# Mutating a nanobody against a predicted anti-sigma F protein

Target, the predicted anti-sigma F protein (E-sigma F) of Desulforapulum autotrophicum: MKRVSWPAELASLPLLQEHVETLAQQSGLGPKRLIQLSIALEEVVMNIINHAYAPAETGKISIGFEDQGDQVFISISDTGVAFNPLGMAAPDVKSNLMDRPIGGLGVMMVKKFMDKVAYERCNNENTLHLTFNKTE

Starting binder, a 114-residue nanobody (VHH): QVQLVETGGGLVQPGGSLRLSCTASGFTYGLLLMTWYRQAPGKQRELVAVIVVSDGRSNYTDSVRGRFTISRDNTKNMVYLQMNSLKPEDTAVYYCNVLDSDSWGQGTQVTVSS

In silico complex, binder last:
């Protein structure tokens, strides 16, 4: 699996997205799946930027991409504090639409768009594994 | 059951502007994502724009990026599509939808003709 790294900062986000989305497009994902991927990728990367490292610390985000035929596999890693984004509380569905907690909605969108999502912490590294079927 | 009502379509000359509105009601999860789709005669329905309702993040298909703007009004449960620099290729019936809904409104016709 080819891996590319960026500094864990906001300025890296458009470069990281361009890299991953180009690979996904070349693998045969259409515009709709690419939009879903772009939104999910942004949510995952922003969680790392906002939560994985101390404020004065410049960490790294490492991304692997693999075309598996009918699906693509994306791994997103950081060496920050242990944090499983999949454990965030689900949104309160009884609340007004505009008053929902922001953090929980991001994780819900990742889980909704991805066909499989798994988290691991190994060797002081967080890794989020995403499986994304090329068709819905 | 989710109900969706689209308004704001019409006939406009190339280079013109229109603002579409979507009202959604009857949803069970609240709106996580609201989307605009369009369907031209003889073509498949395609995504136009999407917005994350809670924080306003949005994205667009490439053919409309820079010309169309999706937005929301959290006090009215409304989503808008501002369409600028319209081209004949934008002629279609426009639909809004919410994530996980099988319900569709009747749509609103946008016609761009010289």
């Amino acid at each position: 699996m080819k891996r590319v790294s960026w500094p864990a900062e906001l300025a890296s986000l458009p470069l990281l997205q361009e890299h991953v989305e180009t690979l996904a497009q070349q693998s045969g994902l259409g515009p709709k799946r690419l939009i879903q991927l772009s939104i999910a990728l942004e949510e995952v990367v922003m969680n790392i930027i906002n939560h994985a490292y101390a404020p004065a610390e410049t960490g790294k985000i490492s991304i692997g991409f693999e075309d598996q035929g009918d699906q693509v596999f994306i791994s997103i890693s950081d060496t920050g504090v242990a944090f499983n984004p999949l454990g965030m509380a689900a949104p309160d569905v009884k609340s007004n639409l505009m008053d929902r907690p922001i953090g929980g909605l991001g994780v819900m969108m990742v889980k909704k768009f991805m066909d499989k999502v798994a988290y691991e912490r190994c060797n002081n590294e967080n890794t989020l594994h995403l499986t994304f079927n090329k068709t819905e | 059951q989710v109900q969706l009502v689209e308004t704001g379509g019409g006939l406009v000359q190339p280079g013109g502007s229109l603002r579409l509105s979507c009202t959604a009601s009857g949803f069970t999860y609240g709106l996580l994502l609201m989307t605009w789709y369009r369907q031209a005669p003889g073509k498949q329905r395609e995504l136009v724009a999407v917005i994350v309702v809670s924080d306003g993040r949005s994205n667009y298909t490439d053919s409309v990026r820079g010309r169309f703007t999706i937005s929301r009004d959290n006090t009215k449960n409304m989503v808008y599509l501002q369409m600028n620099s319209l081209k004949p290729e934008d002629t279609a019936v426009y639909y809004c939808n919410v994530l996980d809904s099988d319900s569709w409104g009747q749509g609103t016709q946008v016609t761009v003709s010289s």

The site was mostly helical. One stretch of the target supplied K32, I35, S38, I39, E42 and E43, and another supplied L105, M108, M109, K112 and F113, with loop residues P91, V93 and R100 nearby. Residues are numbered sequentially along each chain, without an antibody scheme. All structures and binding effects here were computed, not measured.

## Round 1: G30L, S54W and N59K

Per the model, G30L in CDR1 with S54W and N59K in CDR2 probably enhanced recognition of the target. The starting nanobody had no reliable pose. In the variant, L30 lay against target V93, L97, R100, L105 and M108, while W54 covered target L97, L105 and M109. K59 ran along target I35 and I39, hydrogen-bonded to S38 and formed a salt bridge with E42.

Larger nonpolar side chains plausibly suited the hydrophobic patch, and lysine offered both a hydrocarbon stem and a charged tip. This round could not apportion the credit. The triple mutant became the parent.

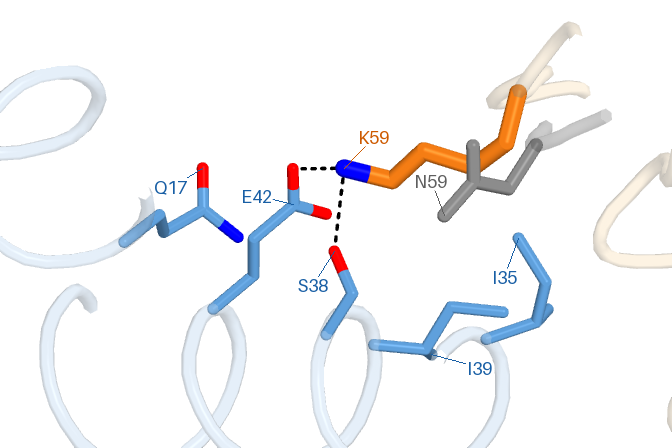
N59K, with the old side chain gray, the new one orange, and target Q17, I35, S38, I39 and E42 blue. Here and below, any dashes link polar atoms that lie close in one sampled model; the text follows the consensus of the predictions, so the two can differ.

## Round 2: L99D

When L99D was introduced into the parent's CDR3, predicted binding improved greatly. L99 had only grazed target Q36, whereas D99 rested against target K112 and made a backbone hydrogen bond with it. Binder V52 also gained contact with target M109. An acid beside a lysine was probably a better fit than an underused leucine, although no salt bridge appeared. The mutation was carried forward.

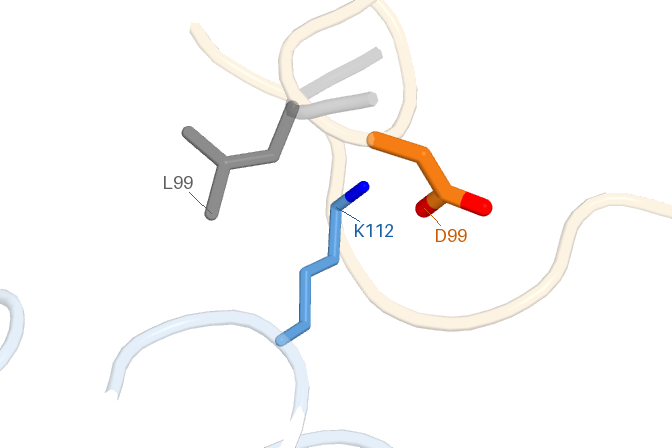
L99D beside target K112, with the old binder laid onto the new pose.

## Round 3: L32I

My reading of the prediction was that L32I in CDR1 weakened binding sharply. Binder L32 had touched target M108, M109 and K112. Isoleucine kept the methionines but lost K112, and neighbouring binder L33 lost target M109. The two side chains are isomers, so shape was the likely cause: isoleucine branches closer to the backbone. The parent kept leucine.

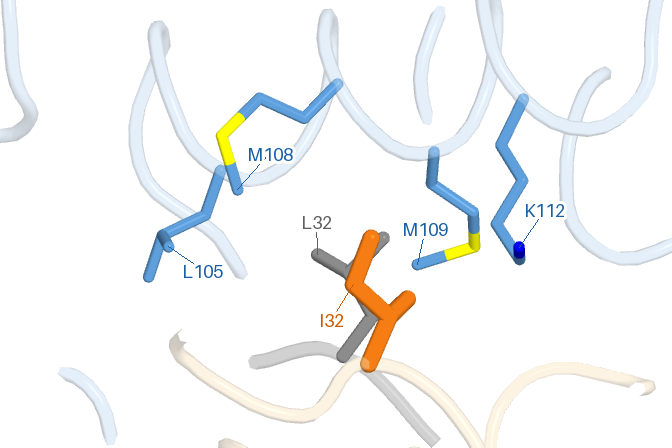
L32I among target L105, M108, M109 and K112.

## Round 4: L30E

With L30E made, the nanobody was expected to bind worse. In this parent L30 only brushed target R100, and glutamate found no lasting contact, even with that arginine. So small a contact change explained little, though a charge near a largely nonpolar patch may have been costly. The mutation was dropped.

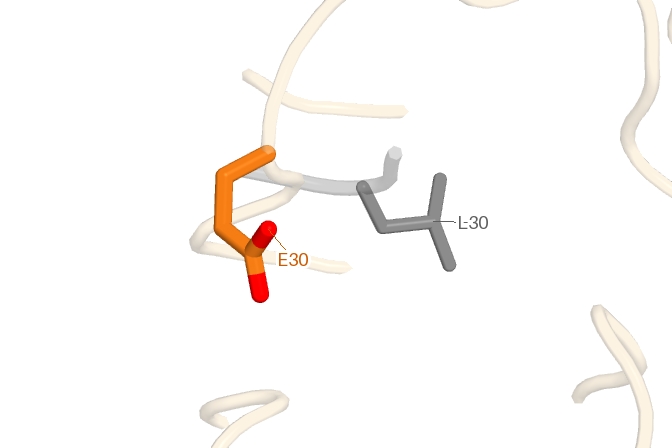
L30E, with the old binder laid onto the new pose and no target residue close enough to draw.

## Round 5: R57K

Due to R57K in CDR2, the modelled interaction was undermined. R57 had formed salt bridges with target E42 and E43, but lysine reached only E42. Arginine's broad guanidinium group can span neighbouring carboxylates, which apparently mattered beyond the charge itself. R57 stayed.

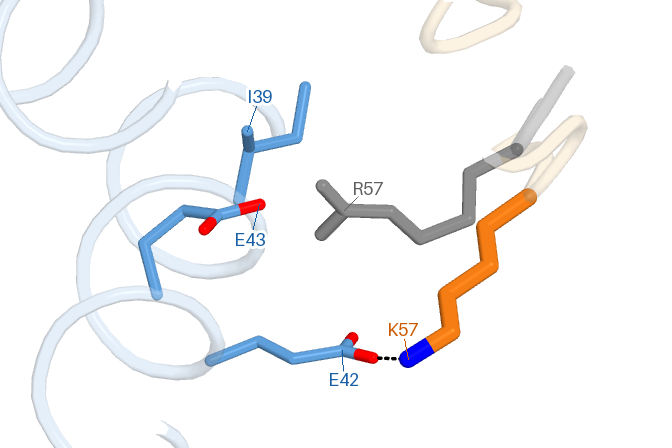
R57K near target I39, E42 and E43.

## Round 6: R57Q

With R57Q engineered in, the nanobody was predicted to be a looser partner. Glutamine leaned on target I39 and E42 and hydrogen-bonded to E43, but the salt bridges were gone. Binder V50 traded target I35 for I39, and binder K59 added packing against target S38. These neutral contacts seemingly could not replace arginine's pairing with both acids, and the parent was retained.

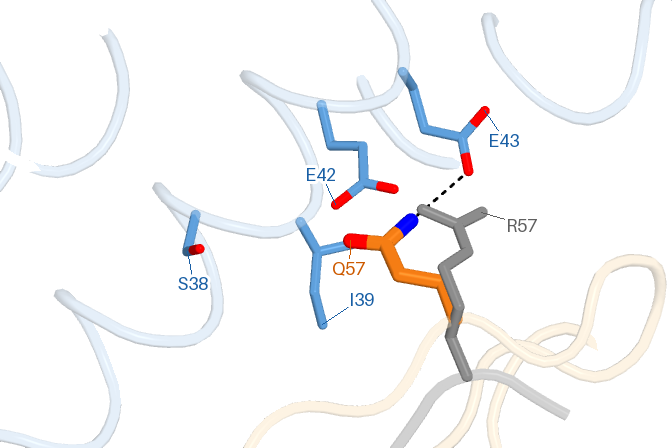
R57Q near target S38, I39, E42 and E43.

## Round 7: Y29G

Per the model, Y29G in CDR1 probably left recognition intact. Tyrosine and glycine each made only glancing contact with target V93, suggesting that the ring contributed little to the interface. The parent kept Y29.

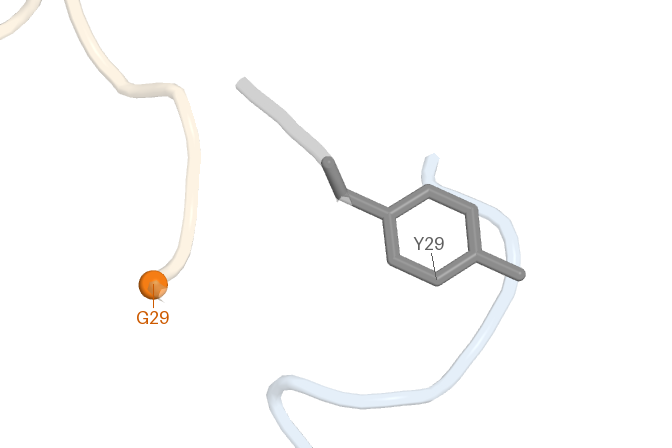
Y29G, with the old binder overlaid on the new pose and no target residue near enough to show.

## Round 8: L30D, K59M and D100K

When L30D, K59M and D100K entered the parent together, predicted binding declined steeply. The variant could not be placed reliably. In the parent, L30 had skimmed target R100, K59 had engaged target I35, S38, I39 and E42, and D100 in CDR3 had formed a salt bridge with target K32.

Methionine lacked the charge to pair with target E42, and the new lysine may have repelled target K32, but the individual costs could not be separated. None of the mutations was kept.

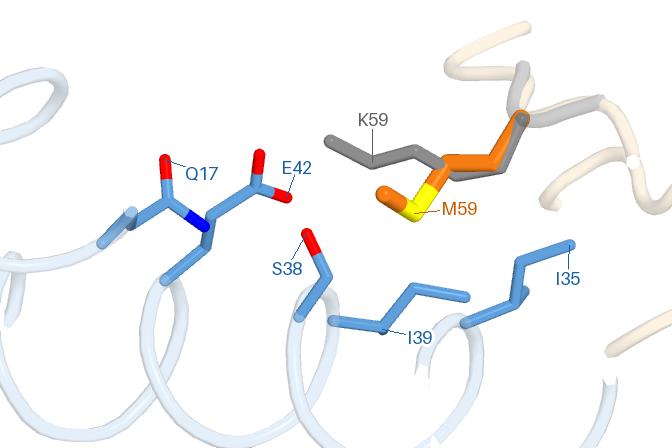
K59M near target Q17, I35, S38, I39 and E42, with the variant laid onto the parent's pose.

## Round 9: L33F

I took from the prediction that L33F in CDR1 strengthened binding. L33 had sat against target M109 and F113, and phenylalanine kept both while also reaching K112. Contact with target I39 passed from binder V52 to V50. The larger, flat ring probably filled this surface better, meeting sulfur, another ring and a lysine's hydrocarbon stem. This variant became the parent.

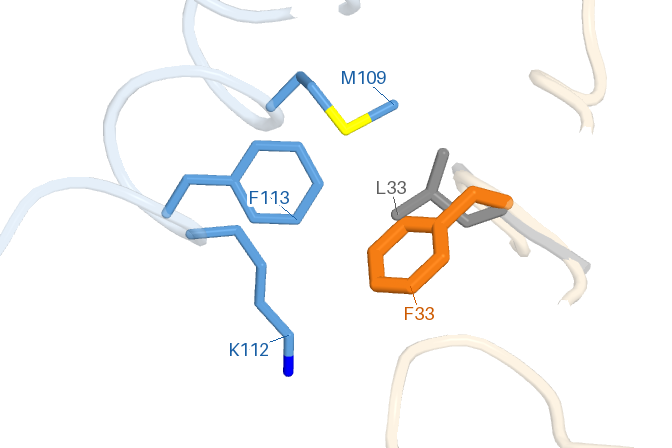
L33F beside target M109, K112 and F113.

## Round 10: Y29L

With Y29L made, the nanobody was expected to bind about equally well. Y29 had no persistent target contact in this parent. L29 made a backbone hydrogen bond with target R100, and binder V52 regained target I39, yet these additions brought no clear benefit. As in round 7, the position appeared tolerant, and the parent was unchanged.

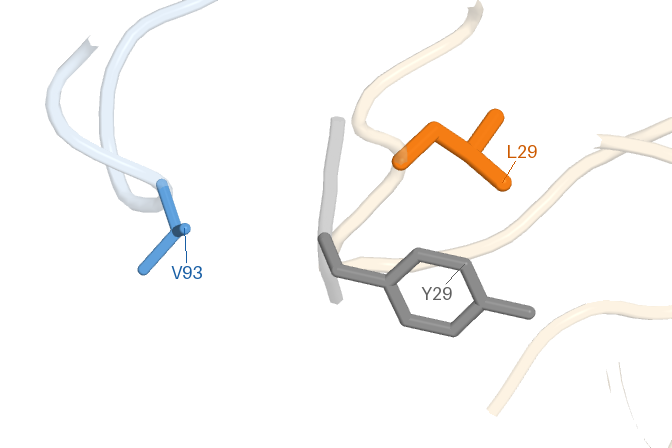
Y29L near target V93.

## Round 11: K59S

Due to K59S, the modelled interaction was severely undermined. Serine touched target P31 and I35, but lost lysine's contact with I39, hydrogen bond to S38 and salt bridge with E42.

The pose shifted too. Binder L47 and V50 picked up target P31, and F33 gained target K32 while losing M109. Binder L32 left target M108, and binder Y37 lost its hydrogen bond to target K32. I inferred that the long, charged lysine helped hold the whole interface in register. K59 stayed.

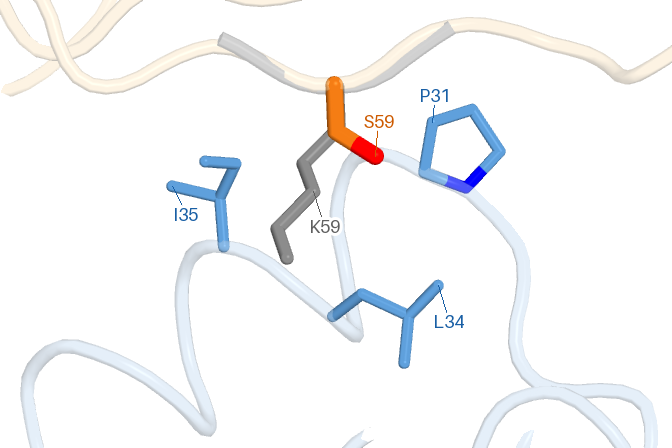
K59S near target P31, L34 and I35, with the old binder laid onto the new pose.

## Round 12: L30F

With L30F engineered in, the nanobody was predicted to be an essentially unchanged partner. In the current parent, L30 nestled against target P91, R100, L105 and M108, whereas phenylalanine kept only L105. The narrower contact did not explain the level outcome, though remaining hydrophobic may have been enough here. Leucine was retained.

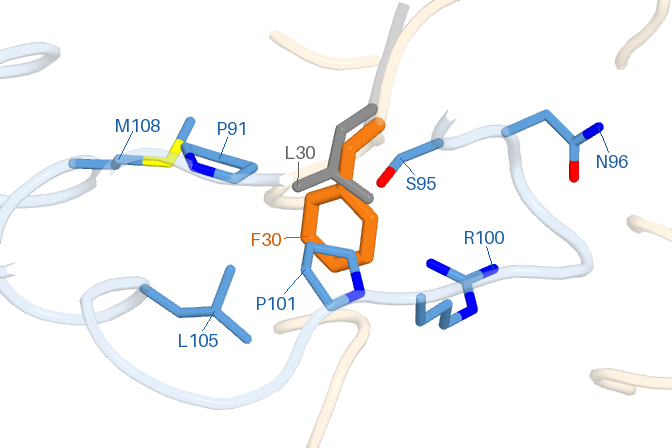
L30F with surrounding target residues, including P91, R100, L105 and M108.

## Round 13: L30K, V52A and D100G

Per the model, L30K, V52A and D100G together probably impaired recognition severely. No dependable pose emerged. The mutations put a charge where L30 had met target P91, R100, L105 and M108, shortened the valine that had touched target M109, and removed the acid paired with target K32. Any of these could have contributed, and all were discarded.

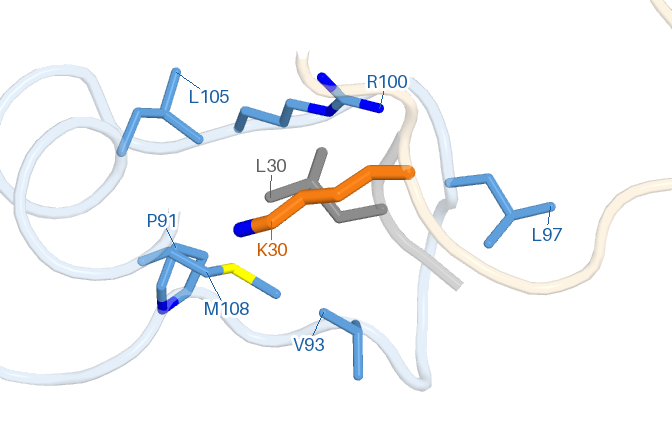
L30K near target P91, V93, L97, R100, L105 and M108.

## Round 14: V50N

When V50N was introduced into the parent's CDR2, predicted binding fell sharply. Valine had fitted against target I35 and I39, which asparagine scarcely reached. A new hydrogen bond from binder D100 to target Q36 did not compensate. The likely problem was a polar amide facing isoleucine side chains, which offer it no hydrogen-bond partners. V50 stayed.

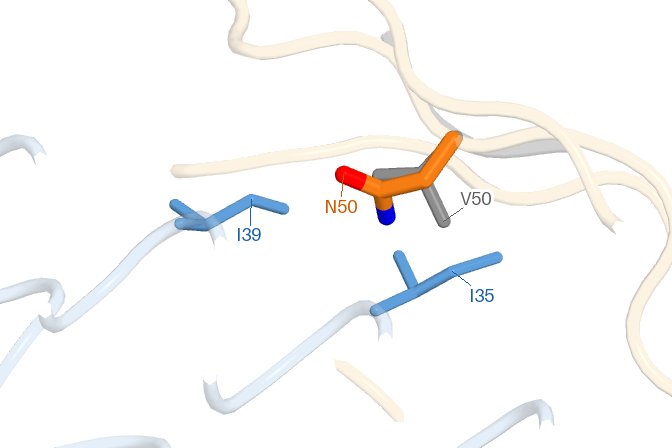
V50N facing target I35 and I39.

## Round 15: L30G, W54S and K59N

My reading of the prediction was that L30G, W54S and K59N, which reversed round 1, weakened binding greatly. G30 lost the patch around target L105 and M108, and S54 retained none of tryptophan's contacts with target L105, G106 and M109. N59 touched only target I35. Binder D99 and F33 evidently could not make up for the combined losses, and the parent stood.

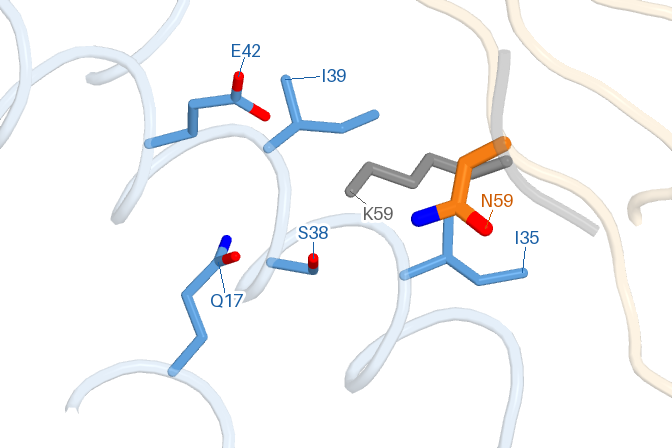
K59N near target Q17, I35, S38, I39 and E42.

## Final design

The best design came from round 9 and carried G30L, L33F, S54W, N59K and L99D. It was predicted to bind far better than the start, with a confidently modelled interface.

Final sequence: QVQLVETGGGLVQPGGSLRLSCTASGFTYLLLFMTWYRQAPGKQRELVAVIVVWDGRSKYTDSVRGRFTISRDNTKNMVYLQMNSLKPEDTAVYYCNVDDSDSWGQGTQVTVSS

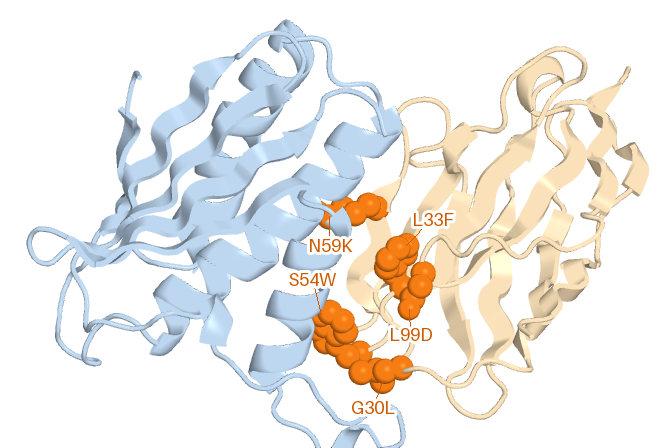
The final complex, with the target pale blue, the binder pale orange and side chains that differ from the start as orange spheres.

## What this target wants

On the target surface from L105 to F113, the predictions favored well-shaped hydrophobic side chains: leucine over isoleucine at binder position 32, phenylalanine over leucine at 33, and leucine or phenylalanine at 30. Binder V52 and W54 also covered target M109, though neither was tested alone. Aspartate at binder position 99, beside target K112, gave a large predicted gain.

Across target I35 to E43, they favored nonpolar valine at binder position 50, arginine at 57 to pair with both glutamates, and lysine at 59 to cross the isoleucines and reach E42. Binder D100 and framework Y37 and L47 surrounded target K32, but their separate contributions were not isolated. Binder D55 sat near the like-charged target E43, an untested possible liability, while binder position 29 tolerated both replacements.

The predictions argued against glutamate at binder position 30, a polar amide at 50, and shorter or neutral replacements at 57 and 59. Even conservative swaps lowered predicted binding where they gave up a particular shape or charge pairing.